The site on this bacterial addiction module antitoxin posed a mixed chemical problem: its strands and loops presented many positively charged arginines alongside aliphatic and aromatic side chains. A binder had to cover the nonpolar surface without leaving charged groups cut off from both water and a partner.

Target sequence: MNGRYRVELAESARRDLKKVSPQVKEEILAAIEELADGPRPVGCRKVRGADAYRIRVGAYRVIYQVFDVRLVVMVVRVGHRREVYRGFG

Starting minibinder, 69 residues: VEALERLVQTLEIFHSAAVIDFEEEIRETGGRISPKDVREYRRMIAGFIRKLRYYRPLLARLKRELGLQ

Structure prediction before any mutation:
Amino acid sequence: MNGRYRVELAESARRDLKKVSPQVKEEILAAIEELADGPRPVGCRKVRGADAYRIRVGAYRVIYQVFDVRLVVMVVRVGHRREVYRGFG
Amino acid sequence: VEALERLVQTLEIFHSAAVIDFEEEIRETGGRISPKDVREYRRMIAGFIRKLRYYRPLLARLKRELGLQ
Repeated sequence: MNGRYRVELAESARRDLKKVSPQVKEEILAAIEELADGPRPVGCRKVRGADAYRIRVGAYRVIYQVFDVRLVVMVVRVGHRREVYRGFG
Repeated sequence: VEALERLVQTLEIFHSAAVIDFEEEIRETGGRISPKDVREYRRMIAGFIRKLRYYRPLLARLKRELGLQ
């Protein structure tokens, strides 16, 4: 059983969070903080290409990578389900 | 090389996540996902596929030219 993970936000995720309402931001941040105690919660989905995952917070998605050796969770993107995948188009 | 590797990895992550979201929405709506949402998912996924088809060979070529694994 691994210890507690350090949760970090990539610059892209920090920018993403500035665009959501304070109430939604609180819900998302609470879900993100829970990853420190268990980075692969029930309902997470593993994505291909990395040790990375996607969780849902209402209509929003959080995409993050897990580094088990370093005990780090890196949040890469946060956004509404129709917007979170934009910006790489 | 490192910036391109991160871009390719990010594209792979986003491609996979978009496919997962699409499949889940199809399942959760019993196949009644709106045509607008279908078009948006398809557009995003196609975009990621096109970018990966472009950048993966470029990354592989650059790694060979620089003697990287």

All structures and outcomes below were predicted computationally, and none was checked by experiment.

In the starting model, the binder's first helix made most of the contacts, while its second helix met the target's C-terminal loop. Each variant was made from the template, meaning the best design up to that point.

## Variant 1: I20S and D21H

Due to I20S and D21H, the predicted interaction was severely undermined. In the template's first helix, Ile20 lay against target Arg45 and Val47. Binder Asp21 formed salt bridges with target Arg54 and Arg61 and a hydrogen bond to target Tyr85.

The variant could not be placed reliably, so its contacts were unknown. Serine offers little nonpolar surface and histidine lacks aspartate's negative charge, so either mutation could have contributed. Neither was kept.

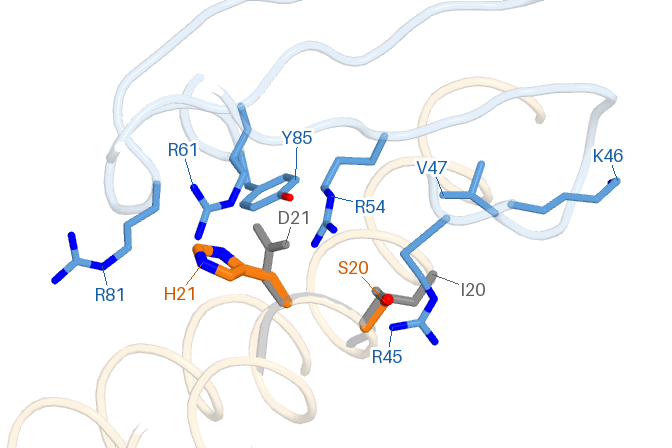
D21H and I20S laid onto the template's pose, with old side chains gray, new ones orange and target residues blue, including Arg45, Val47, Arg54, Arg61 and Tyr85. Only one of the repeated predictions is pictured each time, with dashes for its possible hydrogen bonds; the discussion ignores those that don't recur across predictions.

## Variant 2: D37W and F48I

When D37W and F48I were introduced, the computed verdict for binding was no real change. In the second helix, binder Trp37 rested against target Arg82, replacing the salt bridge made by Asp37. Binder Phe48 had touched target Tyr85 and Phe88, whereas Ile48 reached only Phe88.

Elsewhere, binder Met44 gained contact with target Arg86, and binder Thr10 lost target Phe88. Gains and losses may have balanced, and the template stayed.

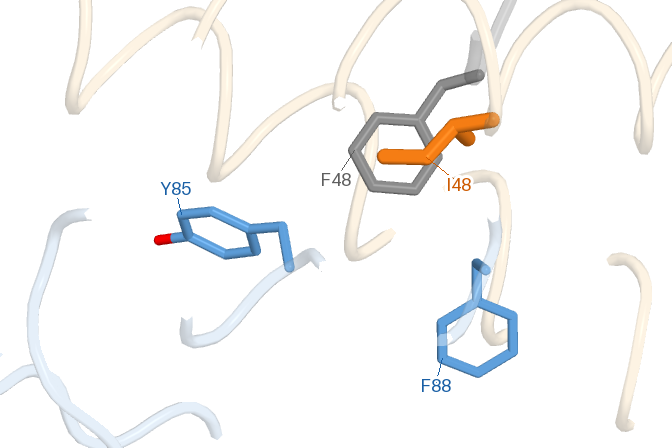
F48I beside target Tyr85 and Phe88.

## Variant 3: E24Q

The binder bearing E24Q was predicted to engage the target less tightly than the template did. Binder Glu24, in the first helix, had formed salt bridges with target Arg45, Arg54 and Arg56. No trustworthy arrangement emerged for the variant. Because glutamine is nearly the same size as glutamate but neutral, the result suggested that this arginine cluster needed a negative charge. Glu24 was retained.

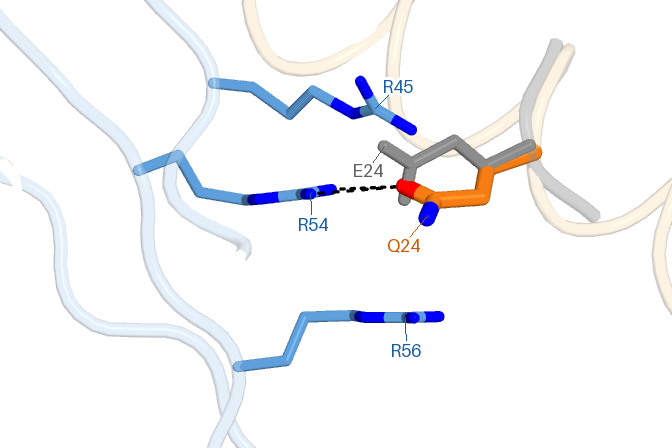
E24Q with target Arg45, Arg54 and Arg56.

## Variant 4: I20Q

The I20Q form of the binder gripped the target less tightly in the prediction. Binder Ile20 had covered target Val47 and part of Arg45, but the placement of Gln20 was uncertain. A polar amide probably suited that patch less well than a branched hydrocarbon did. The mutation was dropped, having shown that a change at binder position 20 could be costly even with Asp21 intact.

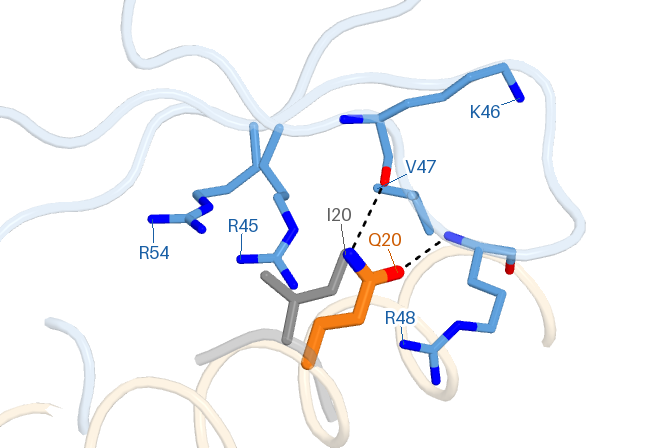
I20Q near target Arg45, Lys46, Val47, Arg48 and Arg54.

## Variant 5: F48W

The predicted affinity class for F48W was essentially unaltered. In the second helix, binder Trp48 preserved the phenylalanine's contacts with target Tyr85 and Phe88, extended to Arg86 and Gly87, and hydrogen-bonded to the Tyr85 backbone. Meanwhile, binder Phe14 lost contact with target Val76. The loop seemed to accommodate the larger ring without net benefit, and the template kept Phe48.

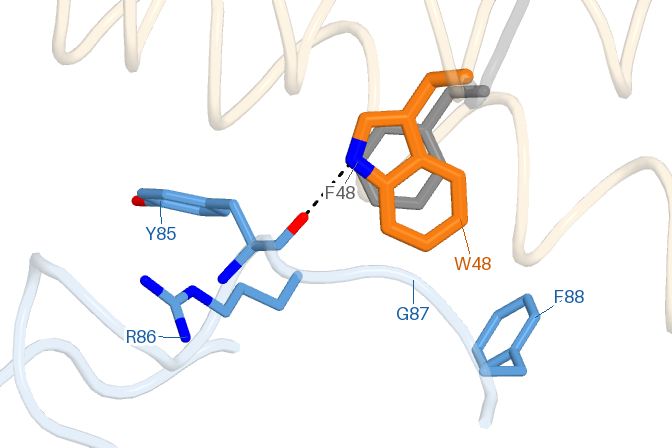
F48W alongside target Tyr85, Arg86, Gly87 and Phe88.

## Variant 6: I33M

With I33M, the modelled interaction was undisturbed. Binder position 33 lay in a loop, where neither isoleucine nor methionine made lasting contact with the target. An exchange of nonpolar side chains there apparently mattered little, and it was not carried forward.

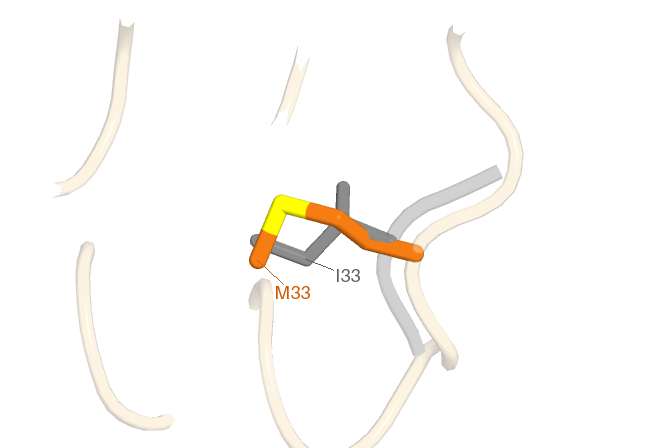
I33M, with no target residue close enough to draw.

## Variant 7: A3E

When A3E was introduced, the predicted verdict was little change in binding. Near the start of the first helix, neither Ala3 nor Glu3 engaged the target. The salt bridge from binder Glu40 to target Arg86 disappeared, as did the contact between binder Lys51 and target Phe88, suggesting that both were dispensable. The template stood.

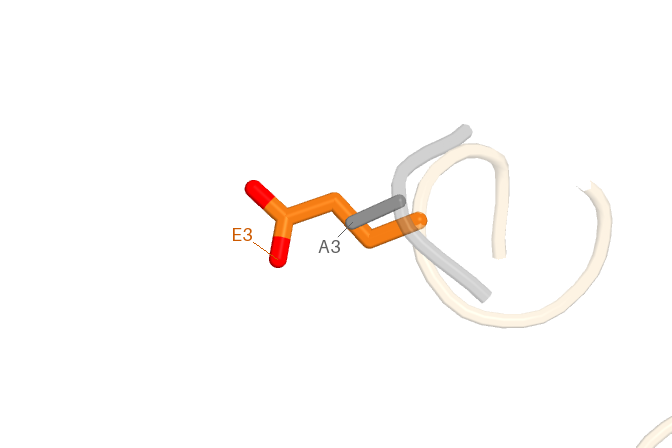
A3E, with no target residue within drawing range.

## Variant 8: S16Q and M44E

The binder bearing S16Q and M44E was computed to engage the target less tightly than the template did. In the first helix, binder Ser16 had fitted against target Val47 and Arg48 and hydrogen-bonded to the Arg48 backbone. In the second, binder Met44 had leaned on target Tyr85.

The new complex was too uncertain to inspect. Glutamine may have been too long for the backbone hydrogen bond, or glutamate may have put a charge where nonpolar packing was preferred. The effects could not be separated, and both mutations were discarded.

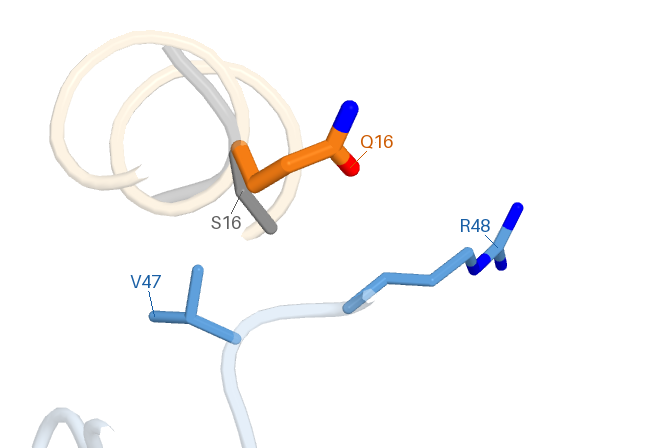
S16Q next to target Val47 and Arg48.

## Variant 9: K51R

The K51R form was predicted to grip the target about as tightly as the template. In the second helix, binder Arg51 lay against target Phe88, as Lys51 had. Both side chains are long and positively charged, so they plausibly served equally well beside an aromatic ring. Lysine stayed.

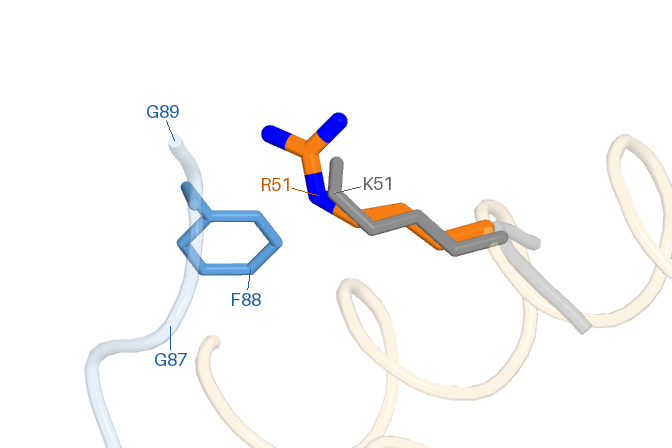
K51R with target Gly87, Phe88 and Gly89.

## Variant 10: A18L and M44L

For A18L with M44L, the predicted affinity class was improved. In the first helix, binder Leu18 met target Tyr85, as the smaller alanine had. In the second, binder Leu44 touched target Arg86, whereas Met44 had touched Tyr85. Packing was lost between binder Glu24 and target Arg45, although their salt bridge remained, and between binder Lys51 and target Phe88.

Leu18 may have covered the tyrosine ring more fully, but neither mutation was tested alone, so the gain belonged to the pair. This variant became the template.

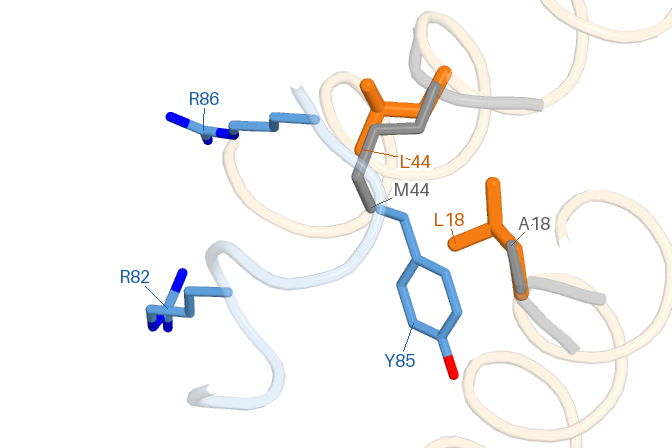
M44L and A18L around target Arg82, Tyr85 and Arg86.

## Variant 11: K36A

K36A left the computed interaction undisturbed. Neither lysine nor alanine at this second-helix position held a contact with the target, although binder Lys51 returned to target Phe88. Removing a positive charge can help against an arginine-rich partner, but this one was perhaps too remote to matter. The mutation was not adopted.

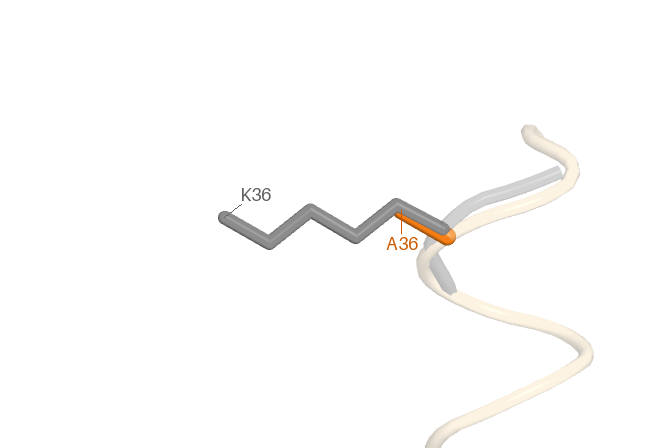
K36A, with no target residue near enough to show.

## Variant 12: I26S

When I26S was introduced, the modelled verdict for binding was no appreciable change. Binder Ile26, in the first helix, had no persistent target partner, and serine found none. Binder Lys51 again regained target Phe88 without evident benefit. The template was unchanged.

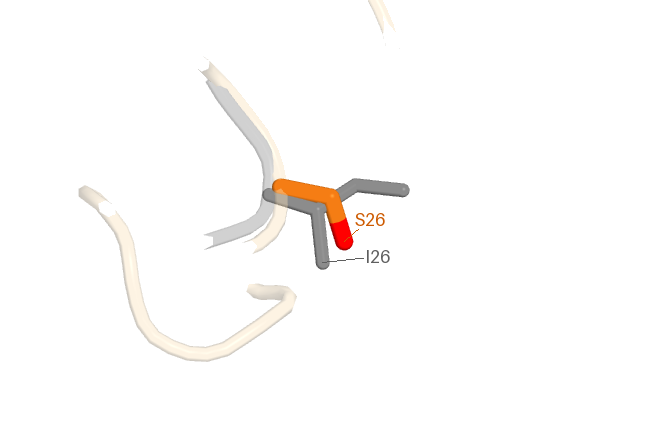
I26S, with the target too distant to draw.

## Variant 13: R56G

The binder bearing R56G was expected to engage the target about as tightly as the template did. The binder's own Arg56, in the second helix, lay outside the interface, as did its replacement. Binder Glu12 gained packing against target Gly49, and binder Glu25 a salt bridge with target Arg82. These additions brought no clear advantage, and the mutation was set aside.

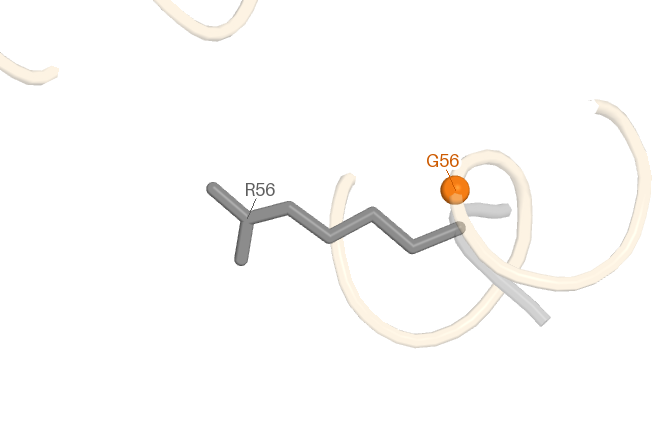
Binder R56G, with no target residue close enough to appear.

## Variant 14: K36A and R56G

The form carrying K36A and R56G gripped the target about as tightly in the model. Neither position engaged the target before or after, although binder Gln9 gained a hydrogen bond to the backbone of target Gly49. Removing both outlying positive charges appeared no more useful than removing either, so the template remained.

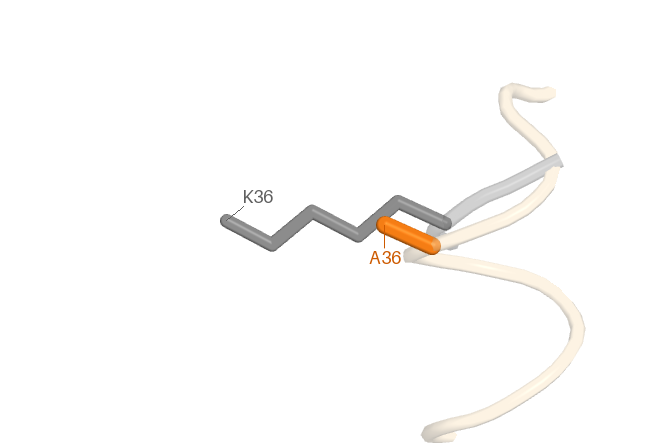
The K36A site, with no target residue in drawing range.

## Variant 15: L18F

The predicted affinity class for L18F was compromised. Binder Phe18 still lay against target Tyr85, as leucine had, so the contacts did not explain the decline. The larger, more rigid ring may have fitted the available space less well. Leu18 was kept.

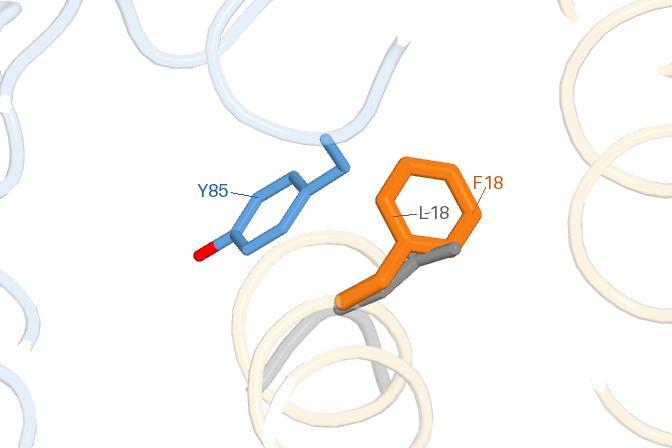
L18F beside target Tyr85.

## Variant 16: K36A and I49E

With K36A and I49E, the predicted interaction was undisturbed. Both positions were in the binder's second helix, and neither had a stable target contact in either design. Making the binder more negative seemed of little use at these sites, and the pair was not retained.

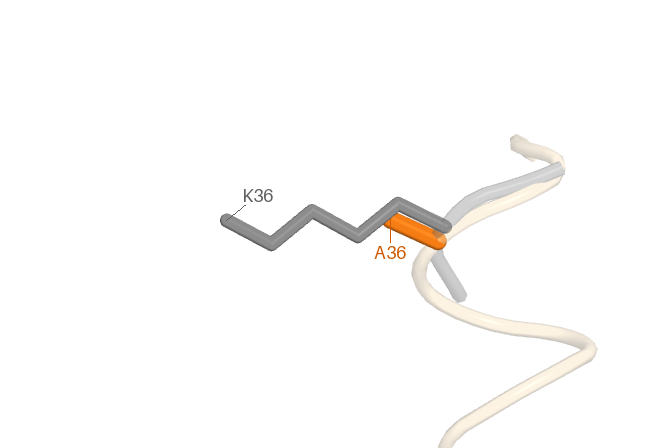
K36A, without any target residue near enough to include.

## Variant 17: E12T

When E12T was introduced, the computed verdict for binding was improvement. Binder Glu12, in the first helix, had only grazed target Arg48 and Gly49, whereas Thr12 settled against both. Binder Gln9 also gained a hydrogen bond to the backbone of target Gly49, and binder Ile13 came into contact with that glycine.

The short, branched threonine probably let the helix and the target loop fit more closely, even though it removed a negative charge near an arginine. This variant became the template.

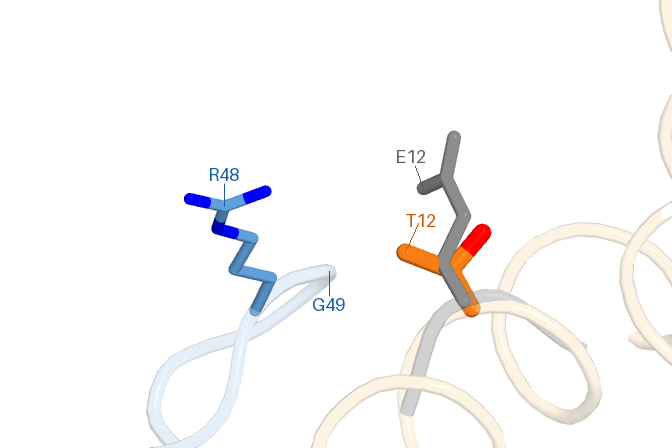
E12T with target Arg48 and Gly49.

## Variant 18: G47D

The binder bearing G47D was predicted to engage the target more tightly than the template did. Neither Gly47 nor Asp47, in the binder's second helix, touched the target consistently, so contacts offered no explanation. Replacing a flexible glycine may have steadied the helix, or the charge may have attracted target arginines from a distance. The mutation was carried forward.

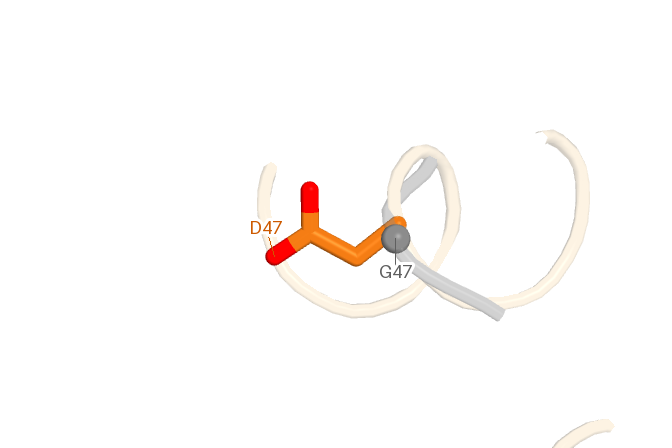
G47D, with no target residue close enough to be shown.

## The final design

Variant 18 was the best overall. It carried E12T, A18L, M44L and G47D, its predicted binding was far better than that of the starting design, and its interface was modelled with confidence.

Final sequence: VEALERLVQTLTIFHSALVIDFEEEIRETGGRISPKDVREYRRLIADFIRKLRYYRPLLARLKRELGLQ

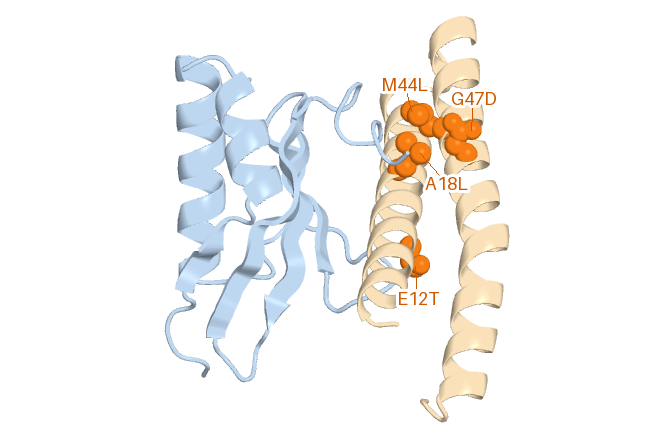
The whole final complex, with the target pale blue, the binder pale orange and side chains that differ from the start as orange spheres.

## What the target wanted

The predictions favored acidic side chains placed directly against target arginines. Binder Glu24, facing target Arg45, Arg54 and Arg56, gave the clearest evidence. Binder Asp21 paired with target Arg54 and Arg61, although it was never mutated alone. Binder Glu25, Glu28, Asp37 and Glu40 extended this network, but the bridges from the last two appeared expendable.

Nonpolar packing of the appropriate size was also favored: binder Ile20 against target Arg45, and binder Leu18, introduced together with Leu44, against target Tyr85. Binder Ile13 and Phe14 made broad nonpolar contacts but went untested, while binder position 48 accepted other hydrophobic side chains beside target Phe88. Along the target's Arg48 and Gly49 loop, the preferred design used the compact Thr12 and Ser16. At binder position 47, aspartate was favored over glycine.

The predictions argued against neutralizing binder Glu24, making position 20 polar or placing phenylalanine at 18, and against the pairs I20S with D21H and S16Q with M44E. Removing outlying positive charges, or simply adding contacts, was not enough to improve computed binding.